Varying a minibinder against a DUF6194 domain-containing protein

How does a small protein cover an oily surface with charges all around it? This site on a DUF6194 domain-containing protein mixes methionines and aromatic rings with acidic and basic side chains and exposed loop backbone. A binder must bury the nonpolar groups while leaving the polar ones with either water or a partner.

The target sequence is: MDPATIEAHIHALGGVETMTLGDDRFFIHNPDGDLPDERKMPFATIVTSDAYDSASDLGREGVYRLNIGLPRDSYRRLFGTPPAARADGGPLDTGHDATVLDVVVPHPVYASQHWVCVLNPGDETFATTVGPLLAEAHDFAARKSANRAARTGG

Our starting binder, 71 residues long, is: EDYFIFVKGEDVLIFVDDEETGKGAHVHLRRKKKNGTVDYEEVYEALRKYNISEEDAKKLVNALKAKIARR

Co-folded model of the target and the binder:
Amino acid sequence: MDPATIEAHIHALGGVETMTLGDDRFFIHNPDGDLPDERKMPFATIVTSDAYDSASDLGREGVYRLNIGLPRDSYRRLFGTPPAARADGGPLDTGHDATVLDVVVPHPVYASQHWVCVLNPGDETFATTVGPLLAEAHDFAARKSANRAARTGG
Amino acid sequence: EDYFIFVKGEDVLIFVDDEETGKGAHVHLRRKKKNGTVDYEEVYEALRKYNISEEDAKKLVNALKAKIARR
Repeated sequence: MDPATIEAHIHALGGVETMTLGDDRFFIHNPDGDLPDERKMPFATIVTSDAYDSASDLGREGVYRLNIGLPRDSYRRLFGTPPAARADGGPLDTGHDATVLDVVVPHPVYASQHWVCVLNPGDETFATTVGPLLAEAHDFAARKSANRAARTGG
Repeated sequence: EDYFIFVKGEDVLIFVDDEETGKGAHVHLRRKKKNGTVDYEEVYEALRKYNISEEDAKKLVNALKAKIARR
């Protein structure tokens, strides 16, 4: 599945803003279009190069990585307890190969925060796994927004 | 507390979301072309303007330094 098709599926979840930096896409839950910048936290991203980390060998022609920020319970269902964050913010030893295509694995840097990733998901992997995970991440972003509003509104 | 650091070319992006305190930050800094180096004091001050604690801002700047050193 190409990045434009994935982006269309993400926008179909509703209330999604895309921020860009070069060819990279950051998807933000912002249904009213009025979030201040400090609240624009992505729930999913598409990156196309090793600019951010080299764990996935994204220099290969046509290879990209979809990253997805899951709720704790969704991450734990897939992979159990995440690895602890490193003090230096460096790559984690997840025991998974982040260079393989079409396989959902822990995010090589941000698994400690329940992020997962997949390179070039195929249509079947998207329908059975990636699409549902994107919906969970989107719902999680919406709940975090509602929780913040309740705290400040209360 | 969730945070992400993205470095690409001359751009540095930092996202912070602290659900416990309700604080957040979105720092986007462009390094100066002449020497291409990151002004870490500017990053620290930007985080502090968003009311990120002194301790957390220092942790984030240190993580950024380590990420740049690994490149």

Every effect described here rests on a model's assessment of a predicted interface, so structures and outcomes are computed, not measured. All mutations are in the binder, and each mutant is made from, and compared with, the best design so far.

What happens if we change aspartate 11 to leucine in the second strand and arginine 70 to aspartate in the second helix?

Result: The pair is computed to be unfavorable. Originally, Asp11 rests against the target's Leu21, while Arg70 forms a salt bridge with target Asp88 and hydrogen bonds to that loop's backbone. The mutant cannot be placed reliably, but repulsion between two aspartates is a plausible cost.

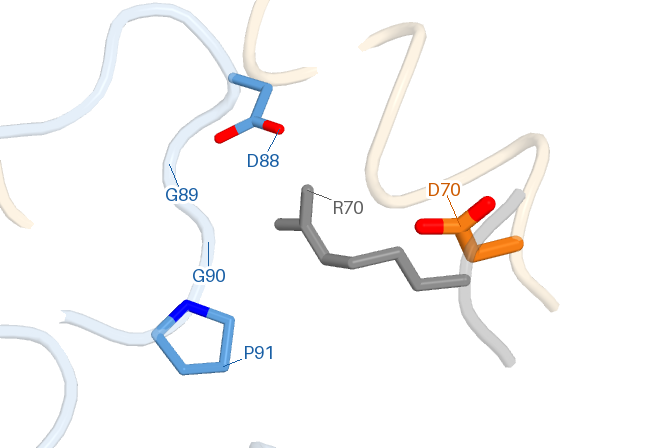
Arginine 70 (gray) to aspartate (orange) is shown with the target's Asp88, Gly89, Gly90 and Pro91 (blue). In every panel, a dashed line is a polar contact in that particular model; some don't hold up in repeat predictions, and the text doesn't count them.

How about valine 7 to methionine in the first strand, with glycine 24 to arginine in the third?

Result: This mutant is computed to be unfavorable. Val7 only grazes the target's Ala51 and Tyr52, as Gly24 does its Glu38. The longer side chains may not fit, though there is no dependable pose to inspect.

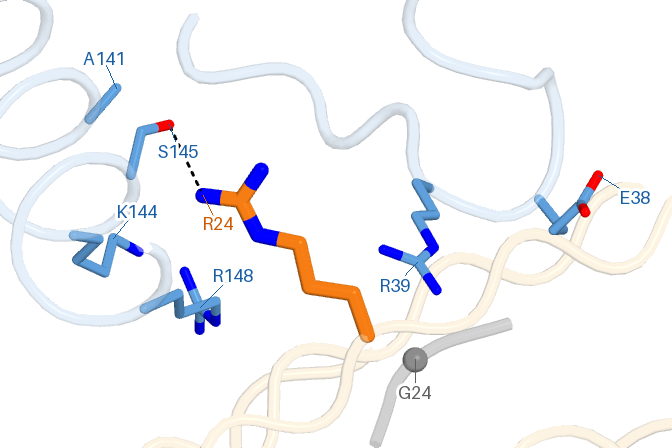
Glycine 24 to arginine appears with target residues including Glu38, Arg39, Lys144 and Arg148.

What if the first strand takes phenylalanine 4 to methionine, phenylalanine 6 to lysine and lysine 8 to isoleucine?

Result: Together they are computed to be unfavorable, and the binder's placement becomes uncertain. Phe4 ordinarily meets the target's Met41, Tyr110 and Trp115, Phe6 meets its Phe26 and Tyr52, and Lys8 pairs with its Asp24. Two rings and a salt-bridging charge go at once, so we cannot apportion blame.

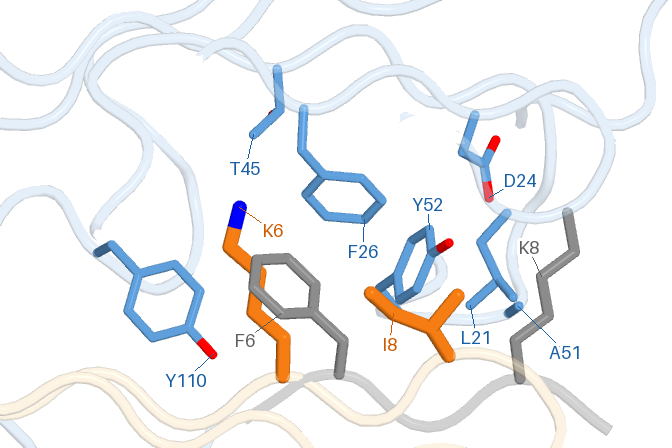
Lysine 8 to isoleucine and phenylalanine 6 to lysine are drawn near the target's Asp24, Phe26 and Tyr52.

What does valine 7 to tryptophan do by itself?

Result: It is computed to be unfavorable, with no trustworthy pose. Since the valine hardly reaches the target, lost contacts explain little. Perhaps the bulky ring disturbs the binder's own packing.

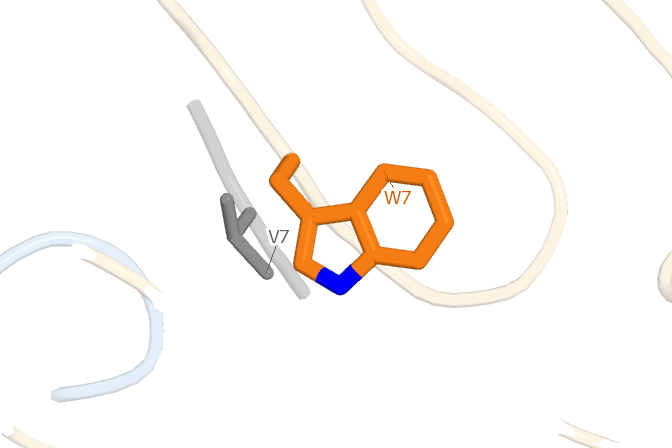
Valine 7 to tryptophan is shown, with no target residue near enough to draw.

Where do we land with glutamate 1 to glutamine at the chain's start and lysine 23 to asparagine in the third strand?

Result: The change is computed to be about neutral, and we do not keep it. Position 1 brushes target Gln113 either way, and Asn23 gains only a glancing contact with target Arg39. Neither charge seems important here.

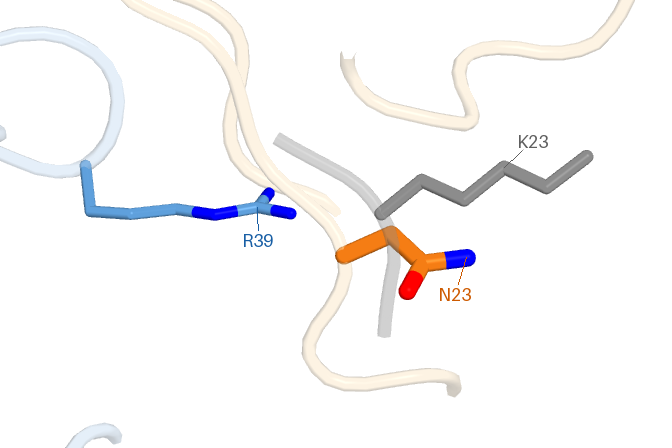
Lysine 23 to asparagine is shown beside the target's Arg39.

And lysine 8 to glycine, alone?

Result: Removing this side chain is computed to be unfavorable and leaves the pose unresolved. The lysine's amine pairs with target Asp24, and the residue also lies against target Ala51 and Tyr52. Glycine offers neither charge nor bulk, and may also loosen the strand.

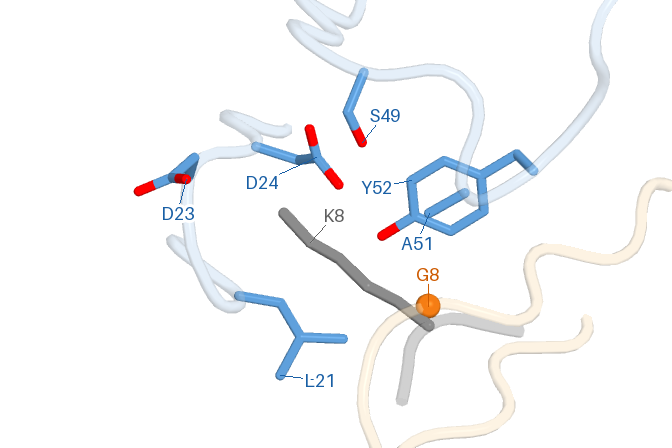
Lysine 8 to glycine appears among target residues including Asp24, Ala51 and Tyr52.

What about phenylalanine 4 to leucine, alone?

Result: This mutation is computed to be strongly favorable, giving a new best design so far. Leu4 keeps the ring's contacts with target Met41, Tyr110 and Trp115 and adds Pro42. A smaller, branched hydrophobe probably seats better in this patch. Elsewhere, binder His26 gives up a hydrogen bond to the backbone of target Asp37.

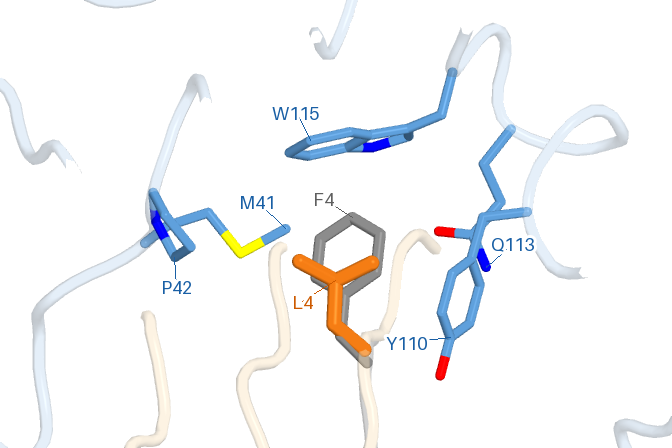
Phenylalanine 4 to leucine is shown with the target's Met41, Pro42, Tyr110, Gln113 and Trp115.

What follows from histidine 26 to leucine in the third strand and arginine 71 to glutamine at the chain's end?

Result: The combination is computed to be favorable, and both mutations carry forward. In the Leu4 design, His26 hydrogen bonds to the backbone of target Arg39 and lies along Arg39, Lys40 and Met41. Leu26 instead rests on target Asp37 and Lys40, and binder Phe15 now reaches target Met19. Gln71 preserves the arginine's hydrogen bond to the backbone of target Ala51. Better nonpolar packing may be responsible, but neither mutation is tested separately.

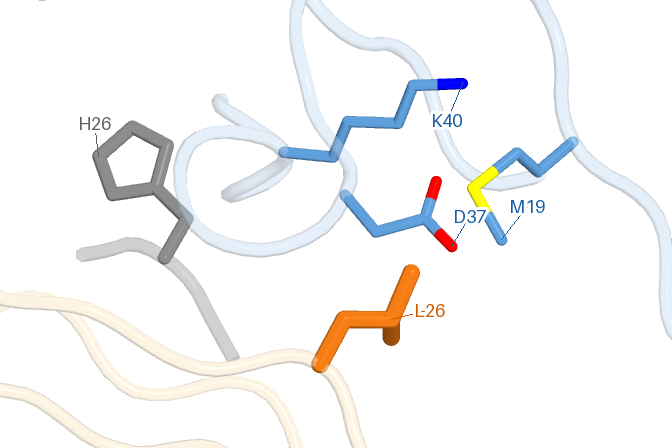
Histidine 26 to leucine is shown with target Met19, Asp37 and Lys40, the old binder overlaid on the new pose.

Suppose we combine phenylalanine 6 to serine, leucine 13 to phenylalanine in the second strand, and threonine 21 to glutamine in a loop. What then?

Result: The outcome is computed to be strongly unfavorable, without a credible pose. Phe6 and Leu13 both lean on target Phe26, whereas Thr21 scarcely meets target Arg151. Trading a ring for a small hydroxyl at position 6 is a likely contributor.

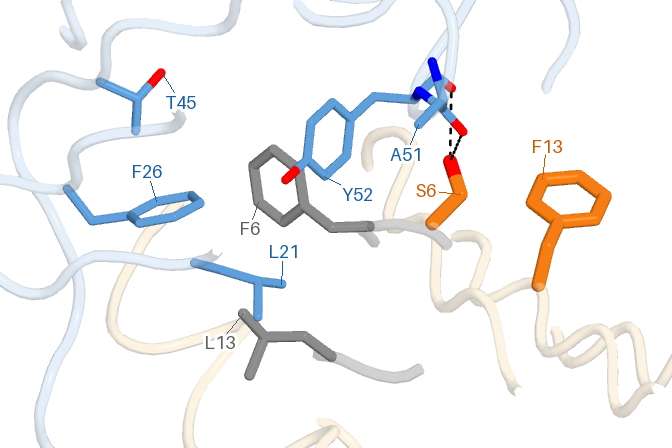
Phenylalanine 6 to serine and leucine 13 to phenylalanine appear near target Leu21, Phe26 and Tyr52.

How does glutamate 1 to leucine fare alongside two mutations in the second helix, alanine 63 to isoleucine and alanine 66 to serine?

Result: This set is computed to be favorable, and all three join the best design so far. Where Ala63 only skims target Asp88 and Gly89, Ile63 sits against them. Ser66 retains alanine's contact with Asp88, and position 1 has no steady partner before or after. Binder Tyr3 also gains target Tyr110, while binder Asp2 eases off target Gln113. Filling space beside the loop is a reasonable explanation, though unproven.

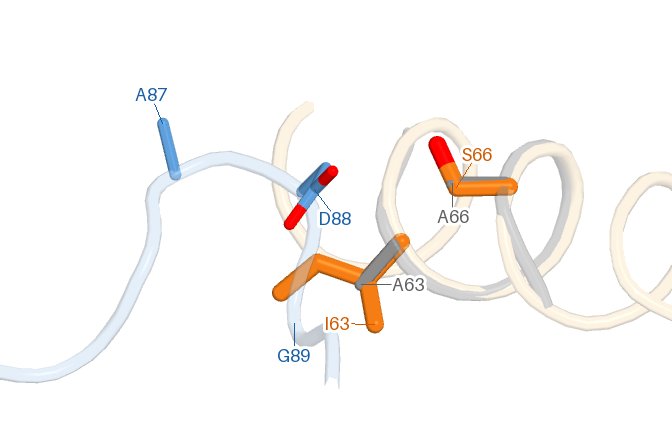
Alanine 63 to isoleucine and alanine 66 to serine are drawn with target Ala87, Asp88 and Gly89.

What would you expect from phenylalanine 6 to valine with glycine 24 to tyrosine?

Result: They are computed to be strongly unfavorable. Val6 still touches target Phe26 and Tyr52, and Tyr24 adds packing against target Glu38, Arg39 and Arg148. However, binder Leu13 loses target Phe26, and binder Leu26 loses target Lys40. The new contacts apparently fail to compensate for the disturbed ones.

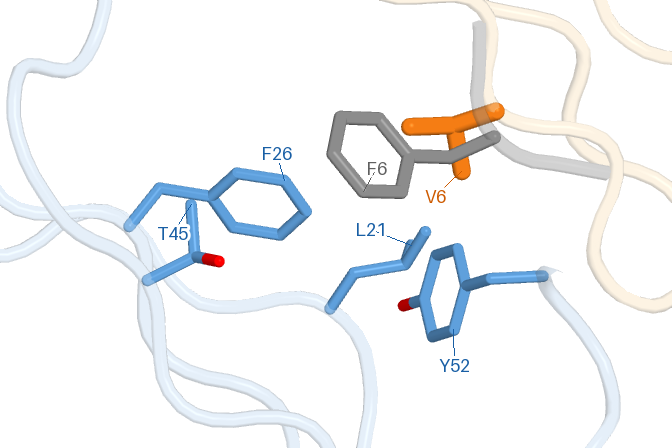
Phenylalanine 6 to valine is shown with target Leu21, Phe26, Thr45 and Tyr52.

And from isoleucine 5 to threonine with its strand neighbor, phenylalanine 6 to isoleucine?

Result: This pairing is computed to be unfavorable. Thr5 keeps the backbone hydrogen bond to target Tyr110 and adds a side-chain bond, and Ile6 still meets target Phe26 and Tyr52. Yet the same Leu13 and Leu26 contacts disappear, and binder Ile63 leaves target Asp88. A branched side chain may be a poor substitute for the flat ring.

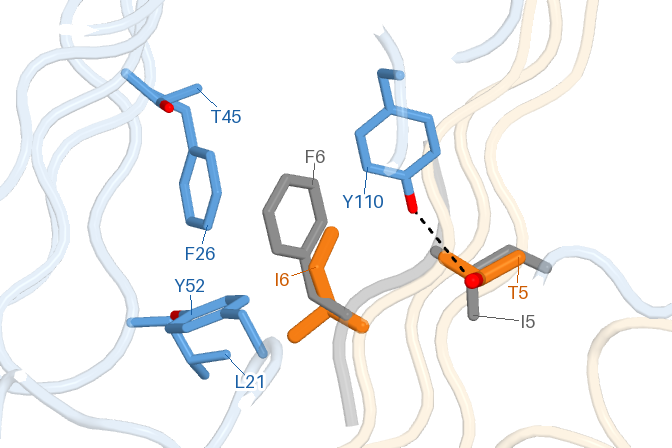
Phenylalanine 6 to isoleucine and isoleucine 5 to threonine appear near target Phe26, Tyr52 and Tyr110.

What of phenylalanine 6 to tryptophan, with aspartate 2 to glutamine earlier in the strand?

Result: The mutant is computed to be unfavorable. Trp6 retains target Phe26 and Tyr52 and extends to Asp24 and Val47, while position 2 remains marginal. These contacts do not explain the decline.

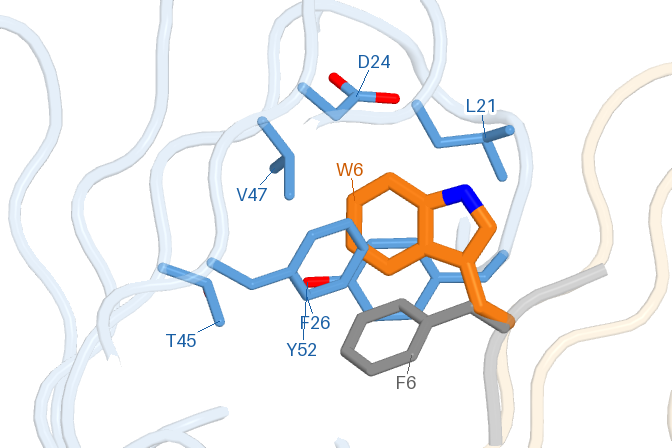
Phenylalanine 6 to tryptophan is drawn with target residues including Asp24, Phe26, Val47 and Tyr52.

How does the second strand respond to aspartate 11 to proline and aspartate 17 to proline?

Result: The prolines are computed to be strongly unfavorable, and no reliable complex emerges. Asp11 normally touches target Leu21, while Asp17 rests on target Met41 and forms salt bridges with Lys144 and Arg148. Proline lacks both the charge and a backbone amide hydrogen, so the strand itself may suffer too.

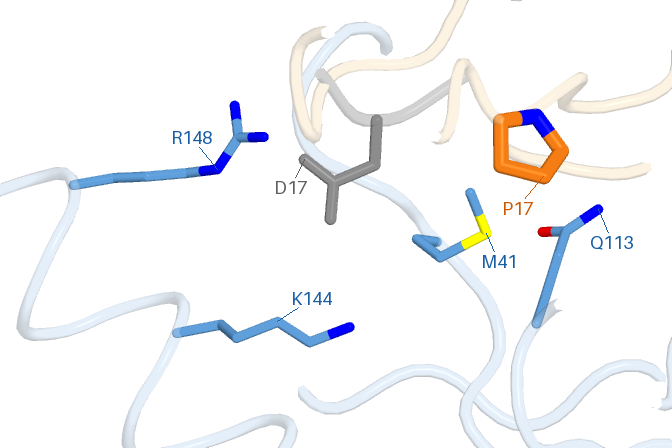
Aspartate 17 to proline is overlaid on the earlier design's pose, with target Met41, Gln113, Lys144 and Arg148.

What comes of leucine 13 to isoleucine with leucine 26 to lysine?

Result: The effect is computed to be roughly neutral, so both leucines stay. Ile13 lets go of target Phe26 and merely brushes Leu21, while Lys26 keeps target Asp37 but not Lys40. Those contacts therefore seem dispensable here, suggesting that their loss alone does not explain the Val6 and Ile6 mutants.

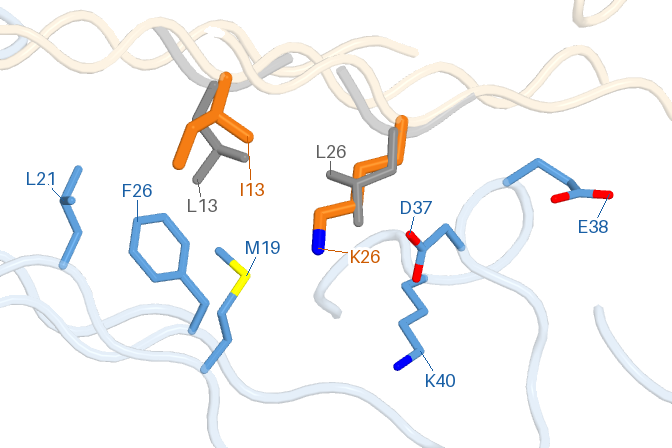
Leucine 26 to lysine and leucine 13 to isoleucine appear with target residues including Leu21, Phe26, Asp37 and Lys40.

What if aspartate 11 to leucine accompanies two loop mutations, glutamate 20 to glutamine and threonine 21 to tryptophan?

Result: The trio is computed to be unfavorable. Leu11 meets target Leu21 just as aspartate does, Gln20 loses a faint contact with target Arg151, and Trp21 only grazes target Arg148 and Arg151. Binder Leu13 and Leu26 again lose packing. The added nonpolar surface seems to find little to cover.

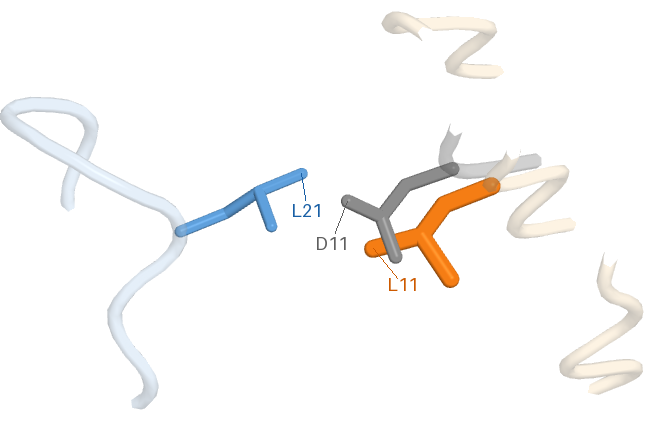
Aspartate 11 to leucine is shown beside the target's Leu21.

The best design overall carries Leu1, Leu4, Leu26, Ile63, Ser66 and Gln71. Together these are computed to be strongly favorable relative to the start, and the interface is predicted with confidence.

Its sequence is: LDYLIFVKGEDVLIFVDDEETGKGALVHLRRKKKNGTVDYEEVYEALRKYNISEEDAKKLVNILKSKIARQ

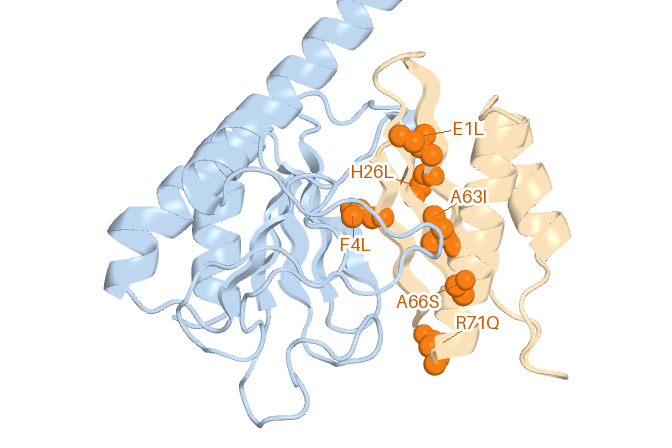
The whole complex shows the target in pale blue and the binder in pale orange, with side chains that differ from the start as orange spheres.

So what does this target want? The predictions favor a nonpolar strand face with carefully matched shapes: leucine at binder position 4 against the target's Met41, Pro42, Tyr110 and Trp115, and phenylalanine at 6 against its Phe26 and Tyr52. Every replacement at 6 fares worse, though always alongside other mutations. Binder Phe15, never varied, extends this face, while positions 13 and 26 appear more forgiving.

Around that face, the predictions favor keeping complementary charges: Lys8 for target Asp24 and, on less direct evidence, Asp17 for target Lys144 and Arg148 and Arg70 for target Asp88. Isoleucine at 63 appears to suit the Asp88 loop as well. They argue against removing those charges, adding bulk at 7 and possibly 24, or putting prolines into the second strand.